Side-chain changes in a minibinder against sarcosine oxidase subunit gamma

How does a small protein grip a surface that is mostly polar? This site on sarcosine oxidase subunit gamma from Kiloniella offers exposed backbone, hydroxyls and charges, with few hydrophobic side chains. Each polar group that a binder buries gives up water and needs a partner in return.

Target sequence: MPDYTLTASTPLDGYSRDFVGVSIHEVNDRAIVSIAVPKHGERELAKLLTSSYQIELPKPGILSVASRDNVVLFNMAQDQYFLVFDYTGNTATSVVRNLLGDTAYLTDQSDSYVWVRISGTNSRCLLERICPLDIHPSVFPVGSVARTVMEHLGTTIIHDAEDSFLLLSARSSAHSFLEAIETSAANTEPVN

Starting binder, 89 residues: GKEKIVLTAYVIKSDDPDDDSLVVTANGIEIASPDANKPVIVKIDGVIIETEWDKDKIKVSFGIQGPRSYDKTITQNPDGSLTLTLTFN

Predicted structure:
Amino acid sequence: MPDYTLTASTPLDGYSRDFVGVSIHEVNDRAIVSIAVPKHGERELAKLLTSSYQIELPKPGILSVASRDNVVLFNMAQDQYFLVFDYTGNTATSVVRNLLGDTAYLTDQSDSYVWVRISGTNSRCLLERICPLDIHPSVFPVGSVARTVMEHLGTTIIHDAEDSFLLLSARSSAHSFLEAIETSAANTEPVN
Amino acid sequence: GKEKIVLTAYVIKSDDPDDDSLVVTANGIEIASPDANKPVIVKIDGVIIETEWDKDKIKVSFGIQGPRSYDKTITQNPDGSLTLTLTFN
């Protein structure tokens, strides 16, 4: 007569595994908040971001980065920005609203994605096997962000540190996403 | 007040543990009774619930999809059940 215990977990249950030259782990200590900018609201938003994080609104494909809360900010669509930051609570929009007030519409998107970080000298080699984008350092340096499809799964690739990439994909595809990354990592070992 | 969805997951025990089942309710109304011994995805109103069973330990992960702003609270209850409360703005 077992007594059952139900606990909340992340989609990949804190997965962490080392391969040759690359480590893969689920990220569980960050949040992502969508910032939808009303018409003519971009200037006021920029002022608040400067006062709060000392960053500028980013151009598409380029991160704005601040050390406060390990912030990265990027744009993926007209009048829409995504703020990624260190956070382990349940009210990520409240953190952002305290800084931005009512200048923009905020939606917590943290639970919409599975969060995987790959790190190491073979991290590009891993991505090259499954990513159709050119990720050579001359075209996709640190500070780059892009949206693409990896193994039929929509993926946001955030290159926020040397030899390290944060990968986001739909939460509903978490296990398939991890499997694709694992398979590439296993095949990244030098075979020549 | 604000619109809330209160999701509670708990196990209904049977005489045979292989027949124990997971139940999910929304605001007190049963919305899913998936097979207790299999991972399951329950989708309701933009909330995705997935379970993984390891004997008497059931890990529950939540996905929340959609454009609505929300605050969440996750409570592990003393009776072993798990409650997710979503409060929408």

All complexes here are models, and all binding outcomes are predictions drawn from them, not measurements. Every change is made in the binder, and each mutant is compared with the reference, the best design up to that point.

The first mutant changes valine 60 to tyrosine and glycine 80 to isoleucine. Val60 rests on target Leu6 and pairs its backbone with target Thr7 and Ser9, while Gly80 pairs with the Leu6 backbone. In the models, the changes appear to compromise binding severely. No reliable complex forms, perhaps because the added bulk keeps the backbones apart.

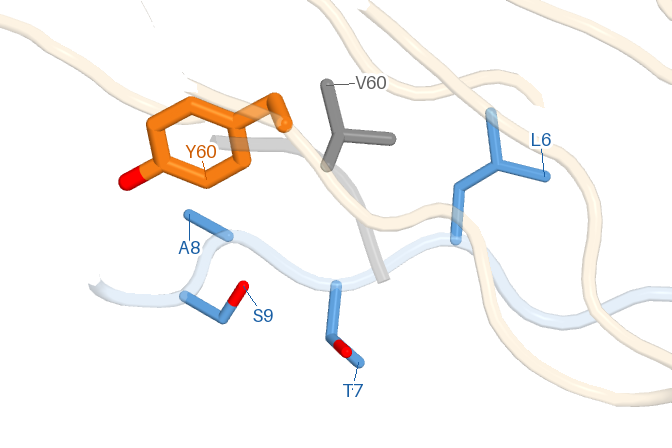
Valine 60 to tyrosine, overlaid on the earlier pose near target Leu6 to Ser9, with the old side chain gray, the new one orange and target residues blue. Here and below, any dashes link polar atoms that lie close in one sampled model; a bond that most other predictions lack is treated as absent in the text.

Next come aspartate 71 to glutamate and glutamine 76 to glutamate. Asp71 lies against target Thr91, and Gln76 grazes target Thr5 to Thr7. The predicted effect on affinity is strongly detrimental. The binder finds no dependable placement, which these modest contacts do not explain.

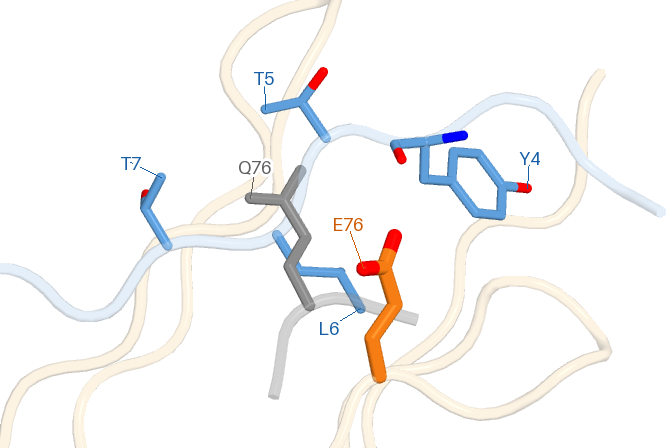
Glutamine 76 to glutamate, beside target Tyr4 to Thr7.

Isoleucine 58 to valine is then paired with glutamine 76 to glutamate. Ile58 covers target Tyr4 and Leu6 and bonds to the Thr5 and Thr7 backbone. Introduced into the reference, the pair produces a predicted gain in binding. Val58 keeps those bonds and the Leu6 contact, while Glu76 meets target Thr7 and hydrogen-bonds to the Ala8 backbone. That added anchor may help, though neither change is tested alone. This mutant becomes the reference.

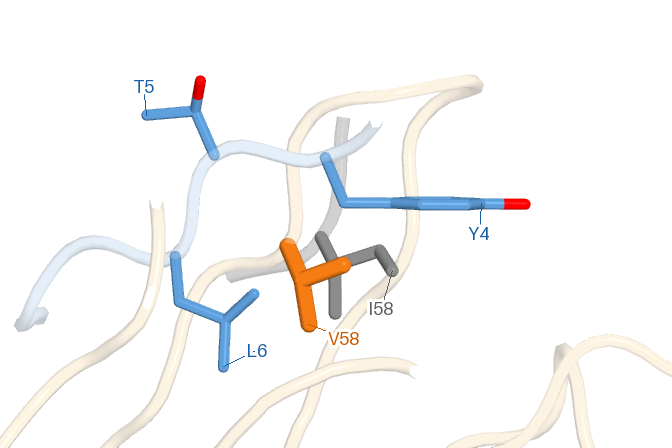
Isoleucine 58 to valine, beside target Tyr4, Thr5 and Leu6.

Phenylalanine 62 to tyrosine and glycine 63 to aspartate alter neighbors that only brush target Asp111 and Arg171. Modeled binding appears to suffer badly, with no credible complex. A carboxylate at 63 might be crowded, or repelled by Asp111.

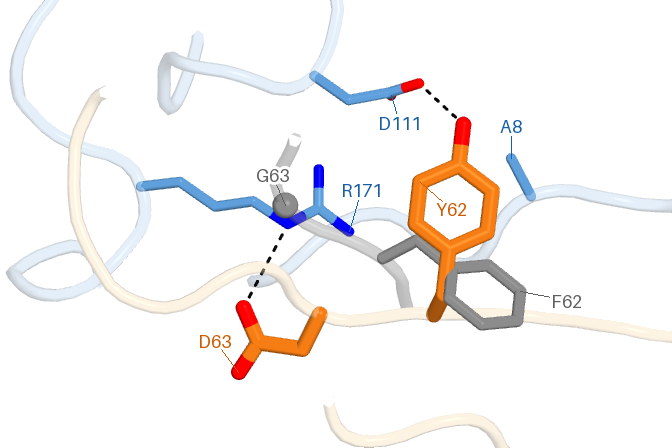
Phenylalanine 62 to tyrosine and glycine 63 to aspartate, near target Asp111 and Arg171.

Another mutant combines aspartate 56 to glycine, serine 69 to phenylalanine and tyrosine 70 to phenylalanine. The original residues hydrogen-bond to the target backbone at Thr5, Leu106 and Asp108, respectively. The expected effect on affinity is very harmful. The binder's position becomes uncertain, possibly because both phenylalanines remove hydroxyls that served backbone groups.

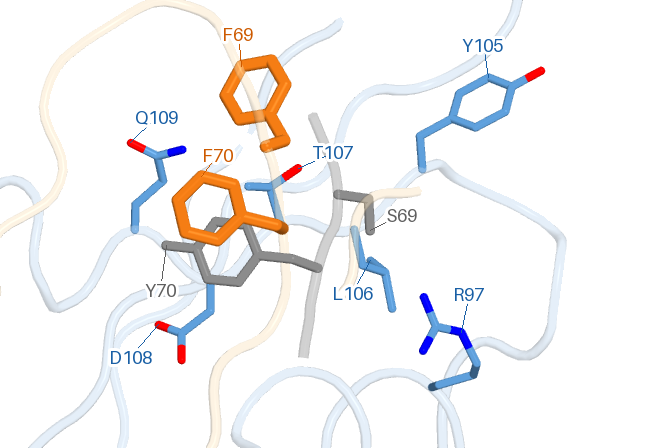
Serine 69 and tyrosine 70 to phenylalanine, near target Arg97 and Tyr105 to Gln109.

Phenylalanine 62 to leucine comes with glutamine 65 to glutamate. Phe62 skims target Asp111 and Arg171, and Gln65 skims target Ser112. Together they produce a predicted loss in binding. Leu62 touches Asp111 and makes a backbone hydrogen bond to Arg171, and Glu65 grazes target Ser172. However, binder Ser69 releases target Leu106 and binder Leu82 leaves target Ala8, so a shift in seating may outweigh the gains.

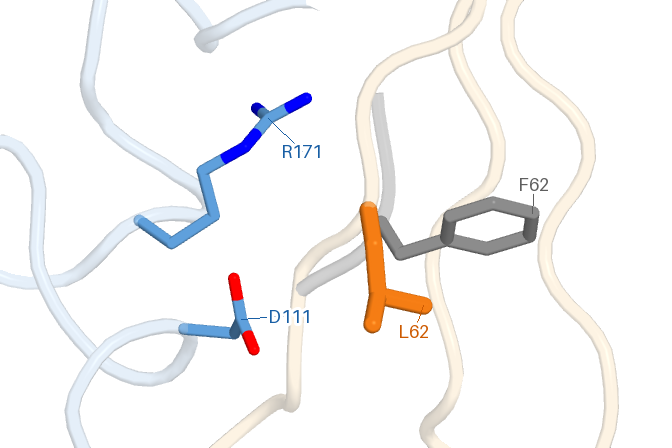
Phenylalanine 62 to leucine, beside target Asp111 and Arg171.

Glutamate 50 to tyrosine and lysine 57 to threonine follow. Glu50 forms a salt bridge with target Arg171, and Lys57 hardly reaches target Thr5. By the calculation, the changes appear to boost binding. Tyr50 leans on target Ser172, Thr57 has no lasting contact, and binder Glu52 takes over the Arg171 bridge. The ring plausibly adds buried surface while the charge stays paired, although some backbone bonds to target Thr5 and Ala8 disappear. Both changes carry forward.

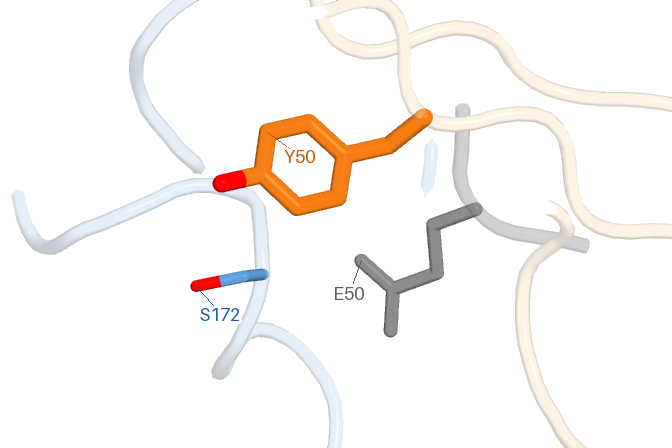
Glutamate 50 to tyrosine near target Ser172, with the old binder overlaid on the new pose.

The next changes are leucine 22 to valine and tyrosine 70 to leucine. Leu22 is marginally in touch with target Leu6, while Tyr70 lies against target Asp108 and bonds to its backbone. The computed effect on affinity is sharply negative. Val22 reaches target Tyr4, but Leu70 scarcely meets Asp108, and the bridge from binder Glu52 is lost. As with phenylalanine, the missing hydroxyl at 70 may matter.

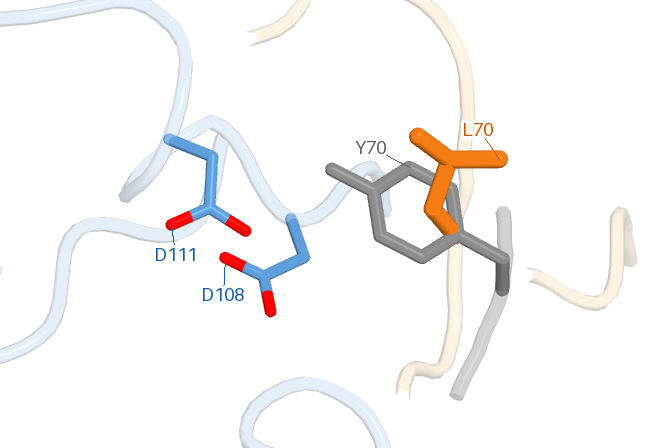
Tyrosine 70 to leucine, near target Asp108 and Asp111.

Aspartate 20 to glutamate, tyrosine 50 to histidine and lysine 55 to arginine go in together. Asp20 hydrogen-bonds to target Tyr4, Tyr50 touches target Ser172, and Lys55 has no regular partner. The set lowers predicted binding. The new side chains behave much like the old, but binder Glu52 and Ser61 both lose target Arg171, and binder Trp53 leaves Tyr4. The cost may therefore be indirect.

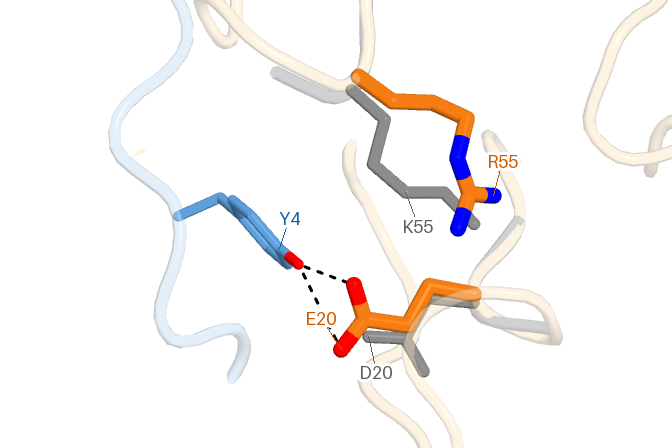
Aspartate 20 to glutamate and lysine 55 to arginine, with target Tyr4.

Then come aspartate 15 to serine, lysine 59 to arginine and leucine 82 to phenylalanine. Asp15 makes no stable contact, Lys59 touches target Ser9 and bridges to Asp13, and Leu82 sits against target Thr7 and Ala8. Binding appears greatly weakened in the model, which cannot settle on a placement. Arginine keeps the charge, so shape at 59 or 82 is a possible cause.

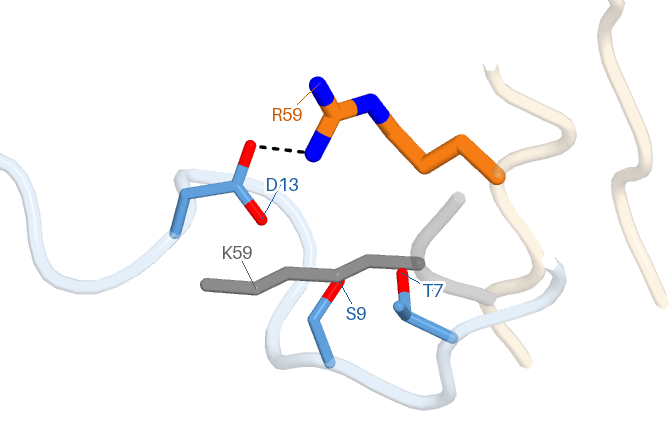
Lysine 59 to arginine, near target Thr7, Ser9 and Asp13.

Alanine 9 to proline and leucine 22 to glutamine change strand residues at the fringe of target Leu6. The expected effect on affinity is a steep decline, with no trustworthy complex. Proline removes a backbone hydrogen-bond donor and glutamine makes a hydrophobic position polar, so the binder's own sheet may suffer.

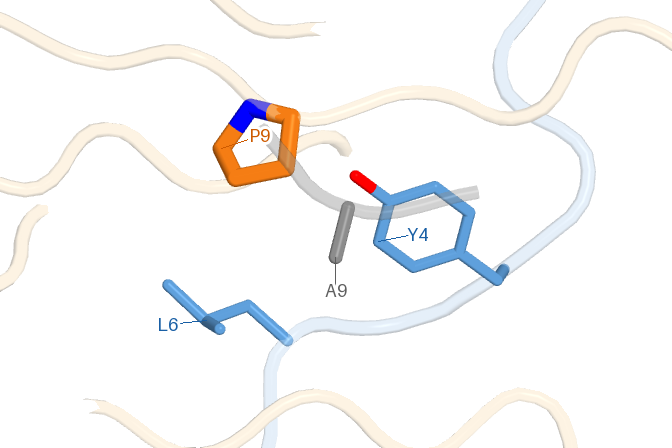
Alanine 9 to proline, near target Tyr4 and Leu6.

Isoleucine 64 to lysine accompanies arginine 68 to leucine. Ile64 lies against target Asp111 and bonds through its backbone to Asp111 and Ser112, whereas Arg68 just brushes target Tyr105 and Thr107. Placed in the reference, they produce a large predicted loss, leaving the arrangement unresolved. Lysine could pair with Asp111, but the branched isoleucine may be better at holding the strand in shape.

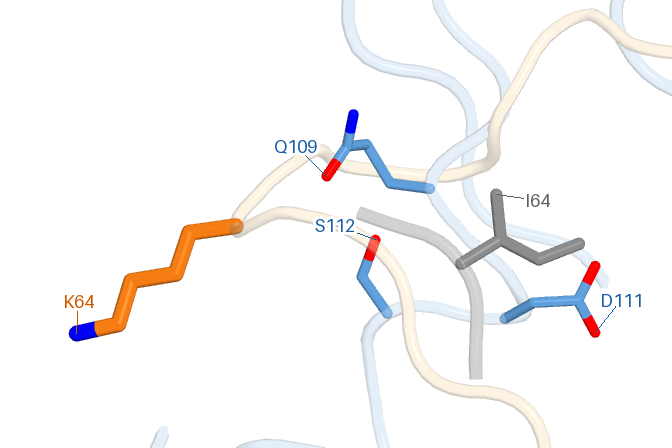
Isoleucine 64 to lysine, overlaid on the earlier pose near target Gln109, Asp111 and Ser112.

Tyrosine 50 to serine is combined with aspartate 71 to glutamate. Tyr50 rests on target Ser172, and Asp71 now touches target Thr91 and hydrogen-bonds to Thr93. In the models, binding appears much weaker. Neither replacement holds a contact, and binder Glu52 and Ser61 again release target Arg171. Serine is probably too short to cover the surface that tyrosine did.

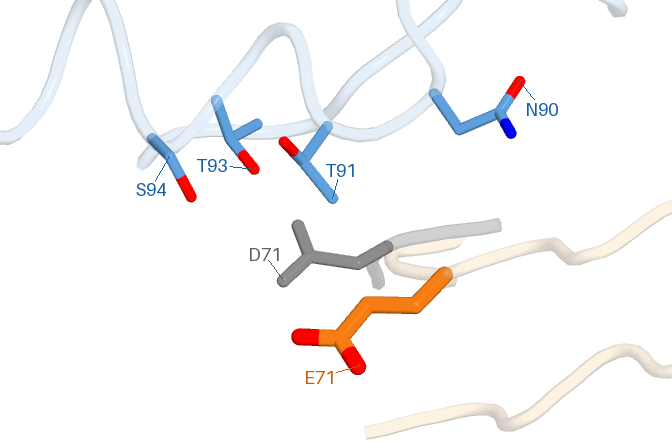
Aspartate 71 to glutamate, near target Asn90, Thr91, Thr93 and Ser94.

Valine 11 to arginine, glycine 63 to tyrosine and aspartate 71 to glutamate are tried together. Val11 nestles against target Tyr4 and Leu6, Gly63 skims target Asp111 and Arg171, and Asp71 holds target Thr91 and Thr93. The predicted effect on affinity is severely detrimental, and no convincing complex emerges. Charge on the hydrophobic patch or a large ring at 63 could each be responsible.

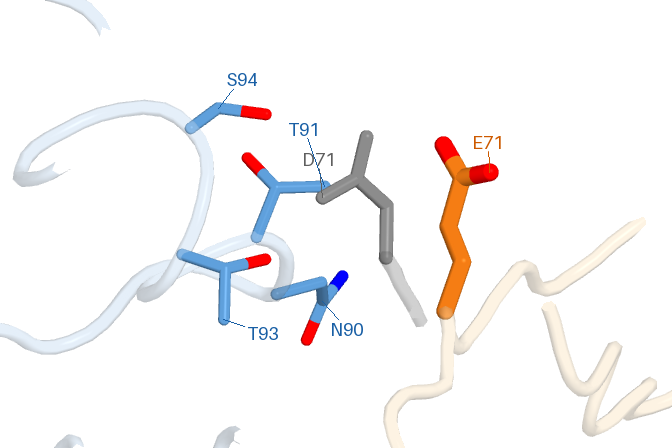
Aspartate 71 to glutamate, with target Asn90, Thr91, Thr93 and Ser94.

Another mutant carries serine 69 to asparagine, aspartate 71 to alanine and glutamate 76 to phenylalanine. Ser69 hydrogen-bonds to target Arg97, Tyr105 and Leu106, Asp71 to target Thr93, and Glu76 touches target Thr7. The changes produce a major drop in computed binding. Asn69 turns to Thr93, Ala71 only grazes target Asn90 and Thr91, and Phe76 stays on Thr7. Abandoning serine's network is one likely cost.

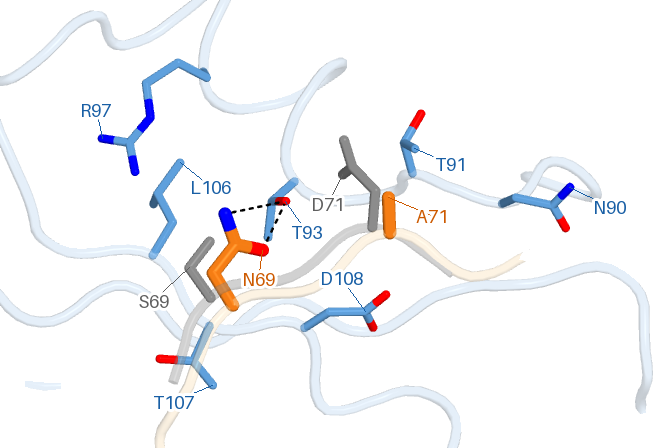
Serine 69 to asparagine and aspartate 71 to alanine, near target Thr91, Thr93, Arg97 and Leu106.

Arginine 68 to tyrosine joins aspartate 71 to glutamate. Arg68 is at the edge of target Tyr105 and Thr107, with Asp71 at target Thr91 and Thr93. The pair appears to be roughly neutral for modeled binding, and the reference stays. Tyr68 remains peripheral, Glu71 keeps Thr91, and binder Ser69 picks up the Thr93 bond. Glutamate at 71 can thus be tolerated, suggesting that its earlier losses depend on the accompanying changes.

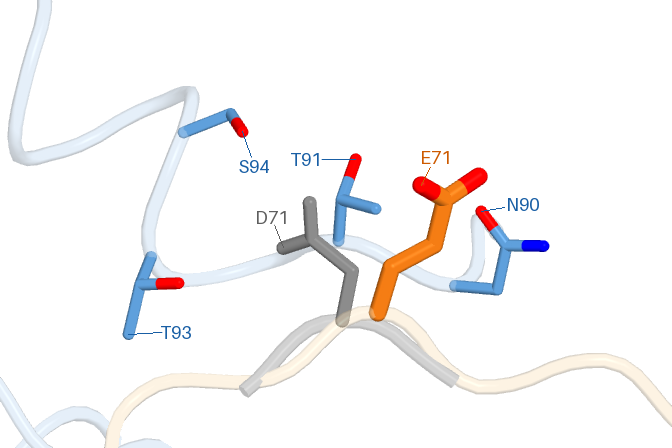
Aspartate 71 to glutamate, beside target Asn90, Thr91, Thr93 and Ser94.

Valine 58 to leucine comes with serine 61 to alanine and glycine 63 to alanine. Val58 touches target Tyr4 and Leu6 and pairs with the Thr7 backbone, Ser61 hydrogen-bonds to target Arg171, and Gly63 skims Asp111 and Arg171. The predicted effect on affinity is beneficial. Leu58 adds target Thr5, Ala61 meets target Pro11, and Ala63 fits against Arg171 and Ser172. Closer nonpolar packing seems to outweigh the polar bonds lost from Ser61 and from binder Lys13 and Asp20. All three changes are kept.

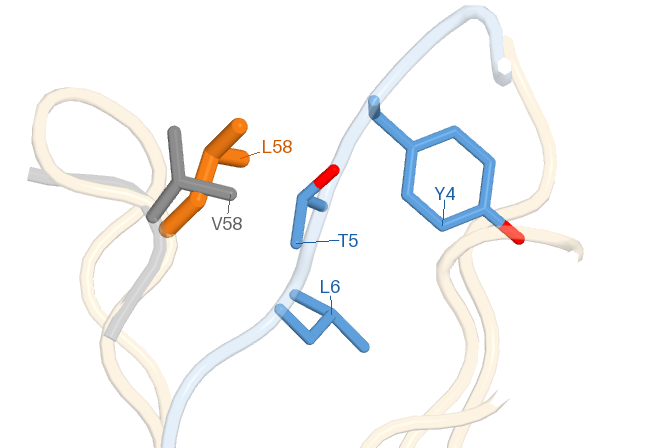
Valine 58 to leucine, beside target Tyr4, Thr5 and Leu6.

This last mutant is the best overall, with a confidently modeled interface and far better predicted binding than the start. It carries Tyr50, Thr57, Leu58, Ala61, Ala63 and Glu76.

Final binder: GKEKIVLTAYVIKSDDPDDDSLVVTANGIEIASPDANKPVIVKIDGVIIYTEWDKDTLKVAFAIQGPRSYDKTITENPDGSLTLTLTFN

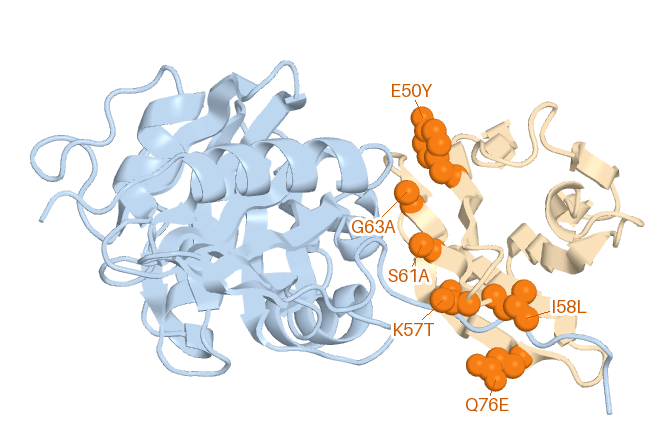
The final complex, with the target pale blue, the binder pale orange and side chains that differ from the start as orange spheres.

The predictions favor a binder that satisfies this target's exposed backbone. Binder Leu58, Val60 and Gly80 pair with target Leu6 to Ser9, while binder Ile64, Gly66, Pro67 and Ser69 bond along target Leu106 to Ser112. Aliphatic side chains at binder positions 11, 58, 60 and 82 cover target Tyr4 to Ala8. Binder Lys59 and Lys72 supply positive charges for target Asp13 and Asp111. Near target Pro11, Arg171 and Ser172, the models favor alanines at 61 and 63 and tyrosine at 50.

Since changes always come in groups, the cautions are inferences. The predictions argue against bulky rings at binder positions 60 and 82, anything large or acidic at 63, positive charge at 11 or 64, proline at 9, and replacing Ser69 or Tyr70.